Client: What is the starting design, and how does it sit on its target?

Consultant: It is a 63-residue helical minibinder against FluC, a fluoride-specific ion channel from Gammaproteobacteria.

Target sequence: MSHLVTLAVALGSMLGTLLRYSIDLGLASALPAFLPWGTLGVNVVGSLLIGWLASAHFPAGHWMNRVAWRQFLVTGFCGGFTTFSLFSLQTFTLIEDGHWVRAGSNTALTLGLMMGAVTAGYLVAQRRNKKQQGI

Starting binder: PSPLEITREHRANFRRHHLIALQALEDEGPDDPDIRALRDFVRGIGDRVLRNFDEMEAALLAQ

Computed backbone of the complex, before any changes:
């Protein structure tokens, strides 16, 4: 039983890493190098998804209530898709290189946008929950 | 970060989780033919993805 959860998390992380890679490359090539836009983008999108998953309710017996499936999505996919460690390293690297404005901008935008995204995802899921309850 | 650094970092992360998935399948049922078939499938897909990462790295180094 515990091996099923471990497998779900690992497979989810594999998928999350692949999508993060695609976004990281795409944004790195499409936007100016002022900030690490790939890391910021995946963290914001992942926060939106995490907020939605944290609030969304499903009827009893729904496949989304299964522990392995939720571990695949939350711990696995969102964990592999988002990267706080890389955000921290990139911010410290900017500081070490003397780029305090870029480091401050990266921190403020990441934290602000992630908090906004989590809140938005949570509220969207709440609206969906009320719709399903007929309220 | 450069495209090369991005590719290397994401390959390493993917490989780590690929190995964890293979180990979990090995632990779940080493003698179960259905689990063995799933493990071989996951191994094949994961190895192909790792090869694609290697090809991308080689292309970036050749620039």
């Amino acid at each position: 039983m515990s091996h099923l959860v471990t497998l779900a998390v690992a497979l989810g992380s594999m998928l999350g890493t692949l999508l993060r890679y695609s976004i990281d490359l795409g944004l790195a090539s499409a936007l100016p190098a002022f900030l690490p836009w790939g890391t910021l983008g995946v963290n914001v999108v992942g926060s939106l998804l995490i907020g939605w998953l944290a609030s969304a309710h499903f009827p009893a017996g729904h496949w989304m209530n299964r522990v392995a499936w939720r571990q695949f999505l939350v711990t696995g996919f969102c964990g592999g898709f988002t990267t706080f460690s890389l955000f921290s390293l990139q911010t410290f690297t900017l500081i070490e290189d003397g780029h305090w404005v870029r480091a401050g901008s990266n921190t403020a935008l990441t934290l602000g946008l992630m908090m906004g995204a989590v809140t938005a995802g949570y509220l969207v899921a709440q609206r969906r929950n009320k719709k399903q309850q007929g309220i | 970060p450069s495209p090369l650094e991005i590719t290397r970092e994401h390959r390493a992360n993917f490989r780590r989780h690929h190995l964890i998935a293979l180990q979990a399948l090995e632990d779940e049922g080493p003698d179960d033919p259905d689990i063995r078939a799933l493990r071989d499938f996951v191994r094949g897909i994961g190895d192909r993805v790792l090869r694609n990462f290697d090809e991308m790295e080689a292309a970036l180094l050749a620039q």

All structures and binding effects here are predictions, with nothing measured. The binder's first helix lies along a largely helical stretch of the target. At one end, binder Ile6, Thr7 and His10 gather around target Tyr21, with His10 also reaching Thr17, Arg20 and Asp24. In the middle, binder Phe14 and His18 meet target Met14, and further along, binder Leu25 covers target Leu7. From the binder's second helix, Phe53 rests against target Leu18 and Tyr21.

Client: Take that as the baseline, our best design so far. What does the swap H10Y do in the first round?

Consultant: It comes out behind in the prediction. Binder His10 hydrogen-bonds to target Arg20 amid close neighbors, and with tyrosine the binder has no reliable placement. The longer ring may be too much for that space.

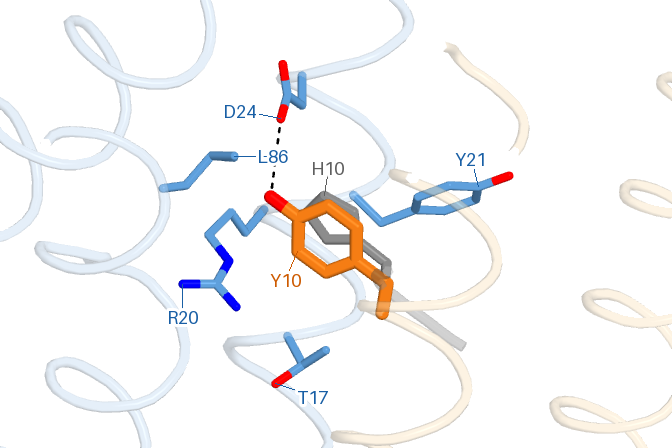
H10Y near target Thr17, Arg20, Tyr21 and Asp24, with the old side chain gray, the new one orange and target residues blue. Dashes in these pictures mark polar contacts in a single prediction; the discussion ignores those that don't recur across predictions.

Client: What about T7I?

Consultant: Predicted affinity decreases. Binder Thr7 both touches target Tyr21 and hydrogen-bonds to it. Isoleucine keeps the branched shape but lacks the hydroxyl, a plausible cause, although the variant's position is too uncertain to confirm it.

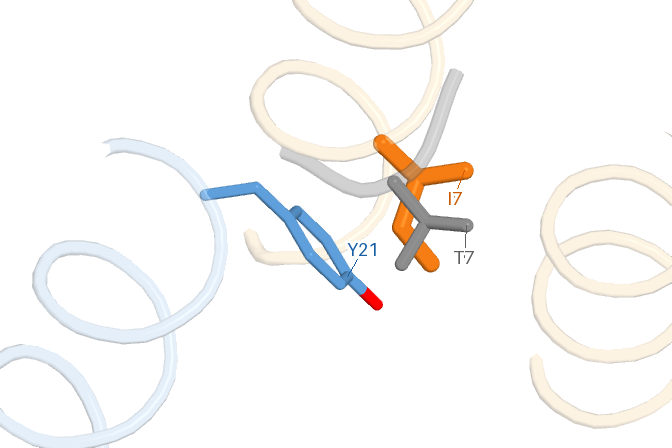
T7I beside target Tyr21.

Client: And V42I, in the second helix?

Consultant: The prediction is essentially unchanged. Binder Val42 only grazes target Leu11, and the slightly larger isoleucine does the same. The baseline stays.

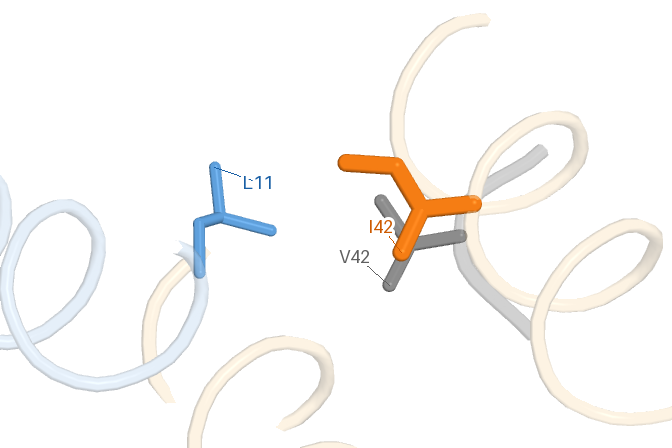
V42I beside target Leu11.

Client: How does L25H fare?

Consultant: It is expected to reduce affinity. Binder Leu25 makes a nonpolar contact with target Leu7, while the histidine variant has no dependable pose. A polar ring is probably a poor partner for that greasy side chain.

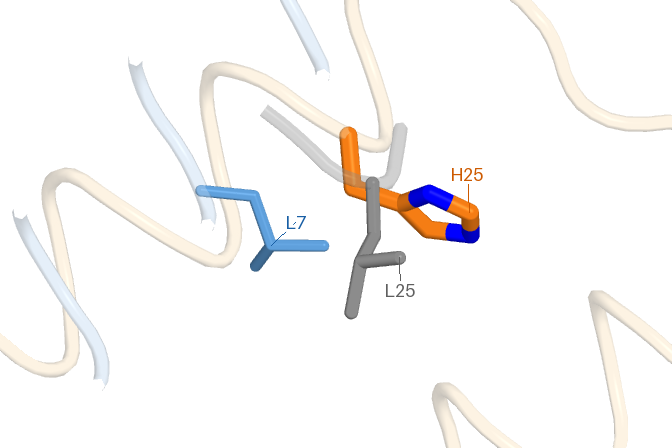
L25H, overlaid on the baseline's pose, beside target Leu7.

Client: What happens with E28D?

Consultant: Predicted affinity holds about level. Binder Glu28 leans on target His3, which the shorter aspartate hardly reaches, while binder Val42 settles against target Leu11. The full reach of Glu28 seems dispensable, but the swap is not adopted.

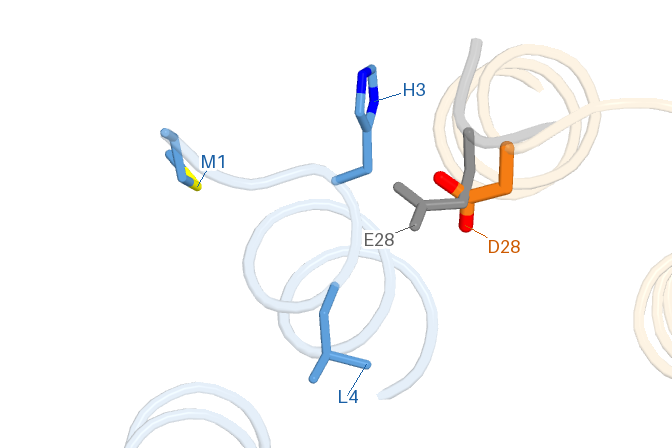
E28D near target Met1, His3 and Leu4.

Client: And P1A, at the binder's tip?

Consultant: It ties with the baseline in the prediction. Proline brushes target Gln90, and alanine brushes target Ala28 instead. Neither has much hold here, and proline stays.

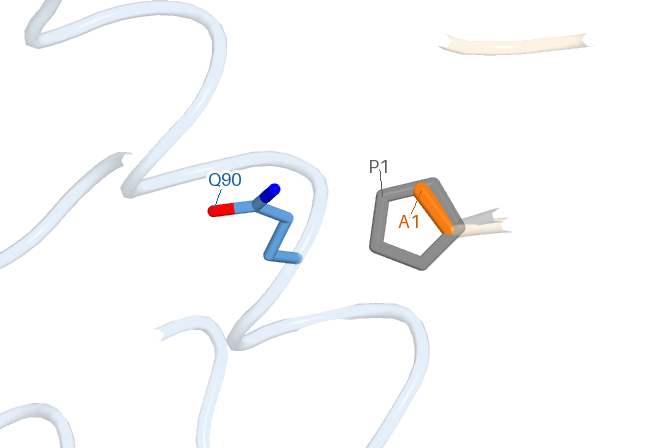
P1A near target Gln90.

Client: What does F14L do?

Consultant: This swap comes out behind in the prediction. Binder Phe14 spans target Met14 and Leu18, and with leucine the binding arrangement becomes uncertain. Both are hydrophobic, so I infer that the patch needs the ring's broad surface as well.

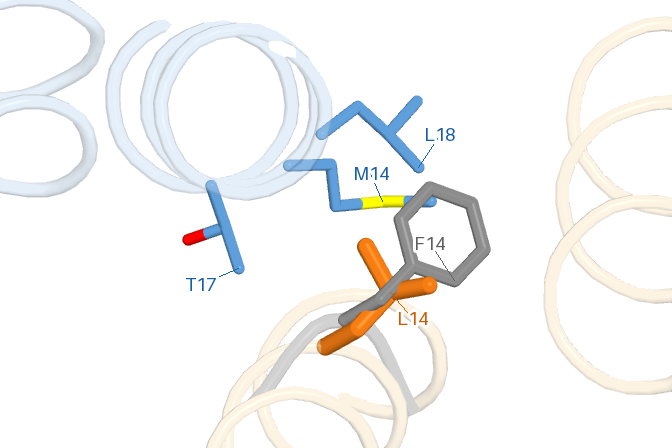
F14L among target Met14, Thr17 and Leu18.

Client: How about H17T?

Consultant: Affinity is predicted to decrease. Binder His17 lies against target Ser13, whereas the threonine variant finds no convincing fit. A short, branched side chain may fail to bridge the gap, and it is also less comfortable in a helix.

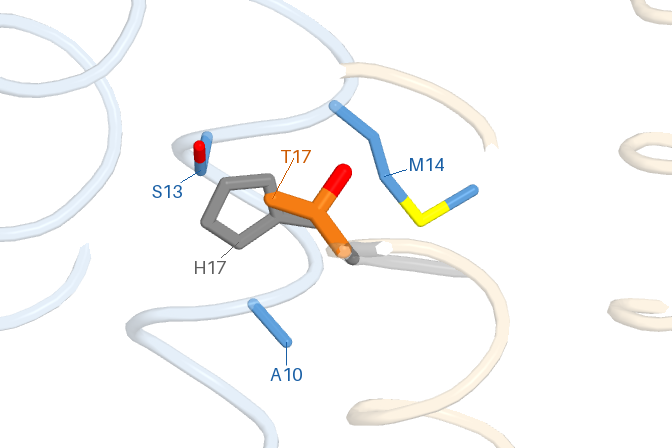
H17T near target Ala10, Ser13 and Met14.

Client: And F53W?

Consultant: Tryptophan is expected to reduce affinity. Binder Phe53 fits against target Leu18 and Tyr21, but no trustworthy pose emerges with the double ring. It may be too bulky there. The starting design remains the baseline.

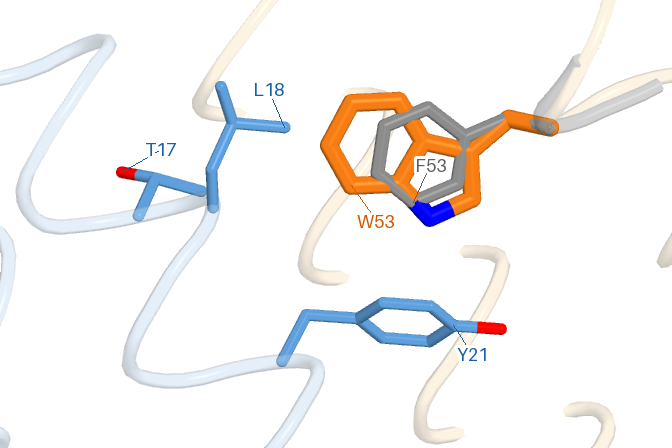
F53W near target Thr17, Leu18 and Tyr21.

Client: What does H18F give?

Consultant: Predicted affinity increases by a large margin. Binder residue 18 touches target Met14 both before and after, so the likely difference is the quality of that contact. Methionine's flexible, sulfur-containing chain pairs well with a nonpolar aromatic ring, and burying phenylalanine avoids stripping water from histidine's nitrogens. H18F joins the baseline.

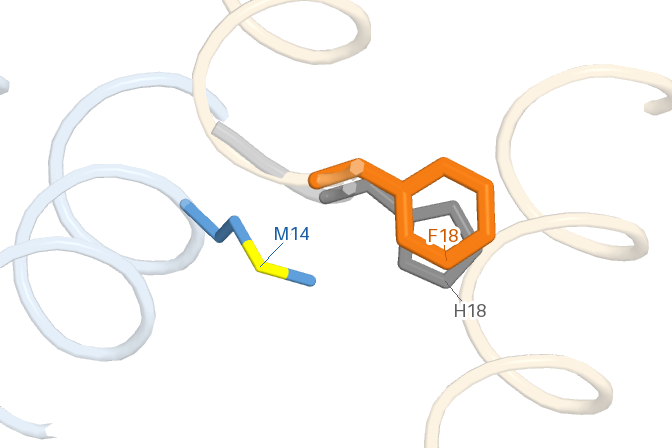
H18F beside target Met14.

Client: On that new baseline, what about N13G?

Consultant: It makes little difference to the prediction. Binder Asn13 hydrogen-bonds to target Thr17, which glycine scarcely contacts, while binder His17 picks up target Met14. Either that bond is worth little or the new contact offsets its loss. Asn13 stays.

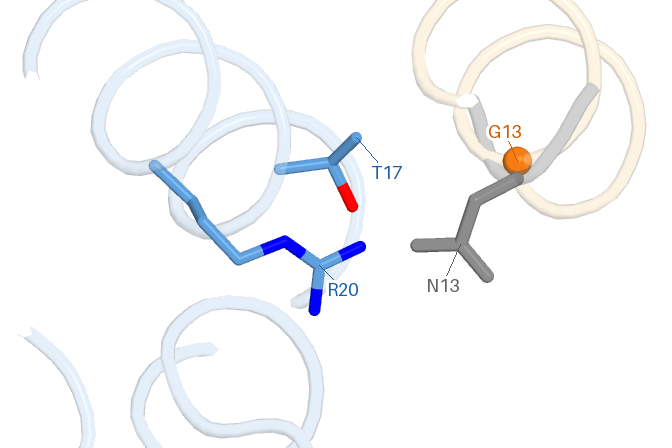
N13G near target Thr17 and Arg20.

Client: And H10A?

Consultant: Alanine comes out ahead in the prediction. It keeps only the contact with target Tyr21, giving up histidine's hold on Thr17, Arg20 and Asp24, and binder Asn13 sits less snugly on target Thr17. However, binder Glu9 now forms a salt bridge with target Arg20, and binder Pro1 and Glu5 reach target Gln90 and Leu89, respectively. Removing the ring apparently lets the arginine take an oppositely charged partner. H10A is carried forward.

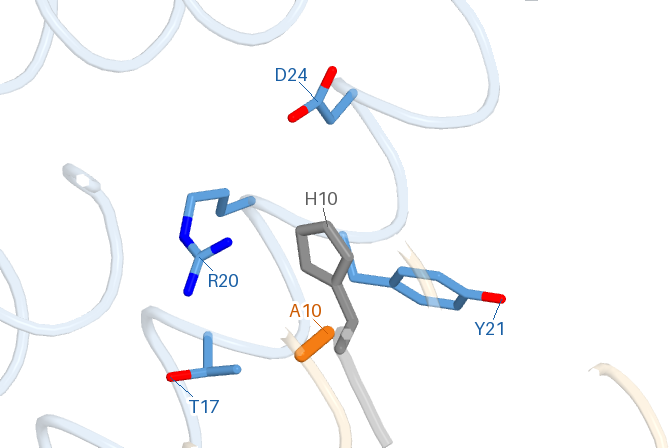
H10A near target Thr17, Arg20, Tyr21 and Asp24.

Client: What about a charge, with L38D?

Consultant: Predicted affinity barely moves. Neither leucine nor aspartate at binder position 38 makes lasting contact with the target, which probably explains the tolerance. Leucine is retained.

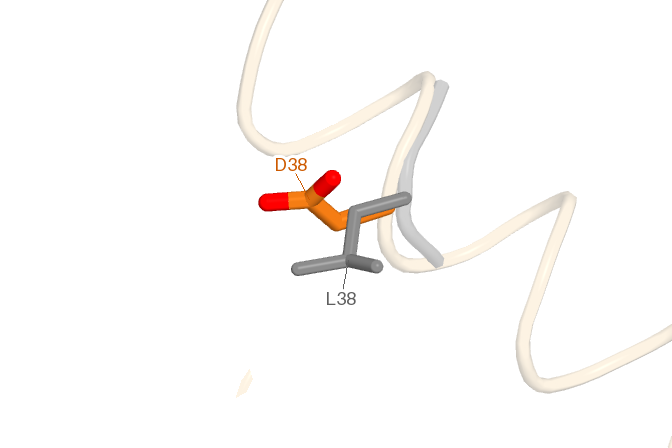
L38D, with no target residue close enough to be drawn.

Client: How does F53M compare?

Consultant: It is expected to enhance affinity. Binder Met53 keeps phenylalanine's contact with target Tyr21 and loses the one with Leu18. A flexible chain might adapt better to the tyrosine ring, but the contacts alone do not explain the gain. F53M enters the baseline.

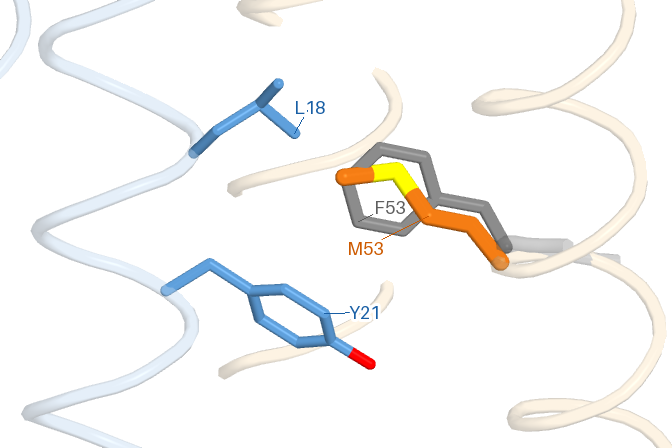
F53M beside target Leu18 and Tyr21.

Client: And S2N?

Consultant: Predicted affinity increases. Binder residue 2 has no persistent target contact in either form, but its neighbors shift. Binder Pro1 leaves target Leu86 and Gln90 for Ala28 and Ala33, binder Pro3 releases target Leu25, and binder Glu5 gains a hydrogen bond to target Thr93. The benefit looks indirect, perhaps through reshaping the binder's tip. The baseline takes S2N.

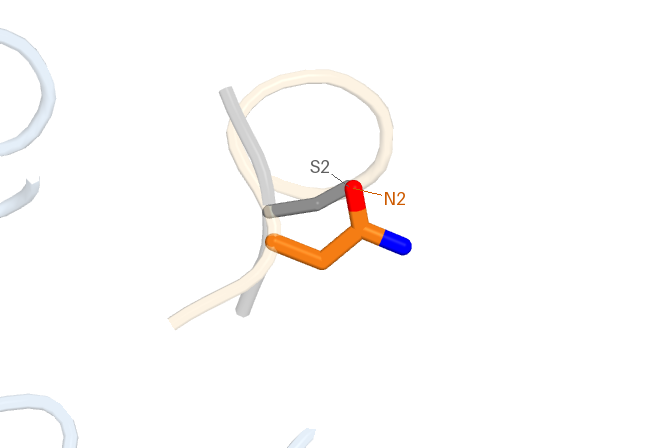
S2N, with no target residue near enough to show.

Client: What does I6H do?

Consultant: It comes out far behind in the prediction. Binder Ile6 rests on target Tyr21 and Asp24. Histidine hydrogen-bonds to target Asp24 and Gln90 and touches Leu86, but abandons Tyr21. Binder Pro1 also loses target Ala28 and Ala33, and binder Glu5 loses its bond to target Thr93. The new hydrogen bonds seem poor compensation for the lost nonpolar contact and the disturbed tip.

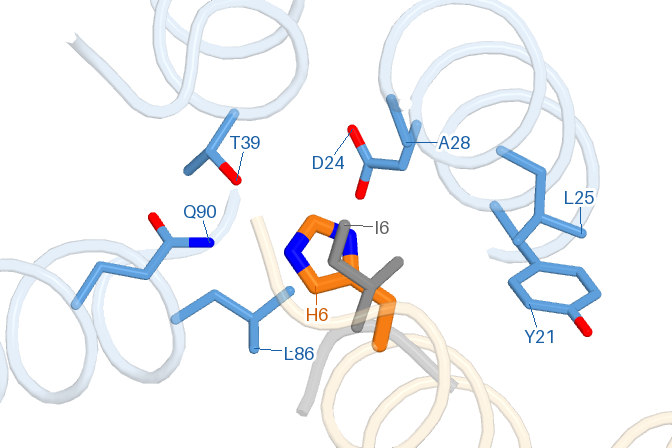
I6H near target Tyr21, Asp24, Leu86 and Gln90.

Client: What about A21M?

Consultant: The swap is expected to reduce affinity. Binder Ala21 only skims target Leu7, Ala10, Leu11 and Met14, and methionine presses against them all. Yet binder Ile20 loses target Ala10, and binder Val49 loses target Leu18. The longer chain may act as a wedge, making contacts at its neighbors' expense.

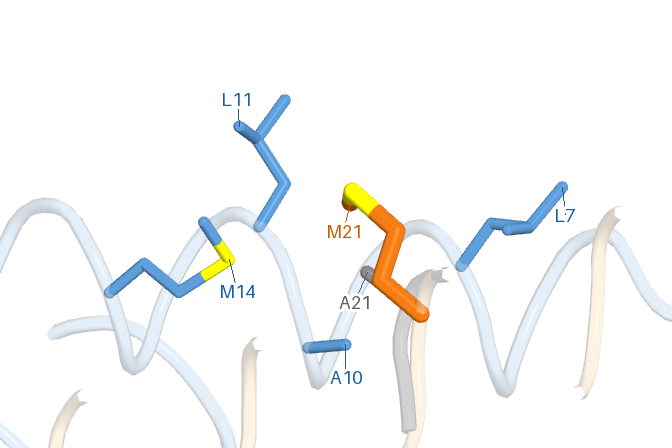
A21M among target Leu7, Ala10, Leu11 and Met14.

Client: And A10Q in the binder?

Consultant: Predicted affinity decreases sharply. Glutamine keeps alanine's contact with target Tyr21, adds Arg20 and hydrogen-bonds to Asp24. As with I6H, though, binder Pro1 lets go of target Ala28 and Ala33, and the bond from binder Glu5 to target Thr93 disappears. Since tyrosine and histidine also lose their predicted comparisons here, the position seems to favor a small residue.

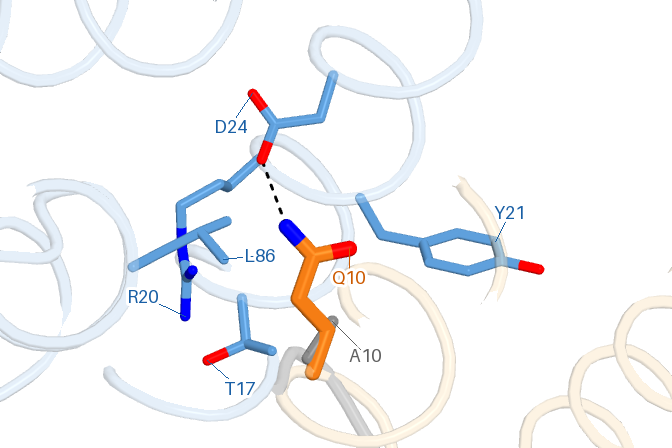
A10Q near target Thr17, Arg20, Tyr21 and Asp24.

Client: What happens with M53F, restoring phenylalanine?

Consultant: The two come out about even in the prediction. Phenylalanine regains target Leu18 while keeping Tyr21. Methionine's earlier advantage does not show with binder Asn2 present, so that preference is either context-dependent or uncertain. Met53 stays.

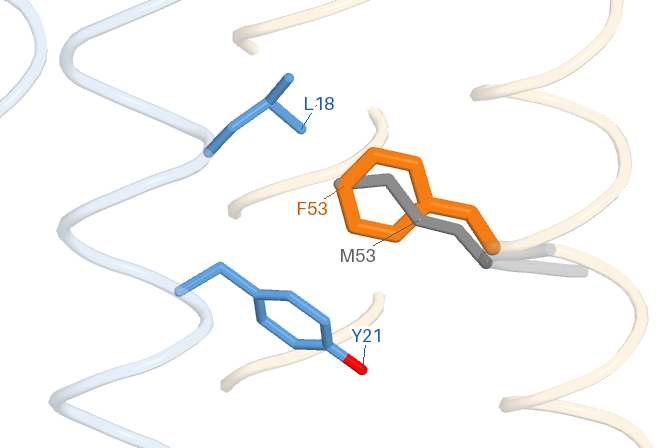
M53F beside target Leu18 and Tyr21.

Client: Which design is best overall?

Consultant: The one carrying S2N+H10A+H18F+F53M. It comes out far ahead of the start in the prediction, with a confidently modelled interface, and H18F is the largest step toward it.

Final binder: PNPLEITREARANFRRHFLIALQALEDEGPDDPDIRALRDFVRGIGDRVLRNMDEMEAALLAQ

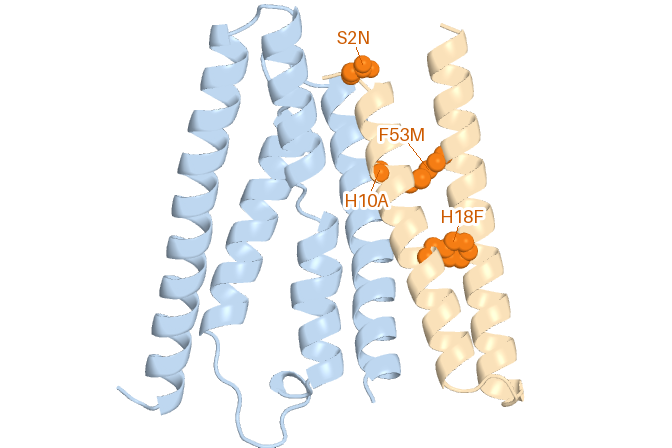
The whole final complex, with the target pale blue, the binder pale orange and side chains that differ from the start as orange spheres.

Client: So what does this target want from a binder?

Consultant: The predictions favor nonpolar cover along its helical face: phenylalanines at binder positions 14 and 18 over the target's Met14 and Leu18 patch, and leucine at binder 25 against target Leu7. Around target Tyr21, they favor isoleucine at binder 6, a hydrogen-bonding threonine at 7, and methionine or phenylalanine at 53.

They also favor small residues at binder 10 and 21, the former apparently leaving room for binder Glu9 to pair with target Arg20. Histidine suits binder 17, beside target Ser13, and asparagine at binder 2 seems to help seat the tip. Binder positions 1, 13, 28, 38 and 42 tolerate the swaps tried.

The predictions argue against shrinking binder 14 or 17, putting tryptophan at 53, placing histidine on the nonpolar contacts at 6, 18 or 25, and adding bulk or hydrogen bonds that cost neighboring residues their hold on the target.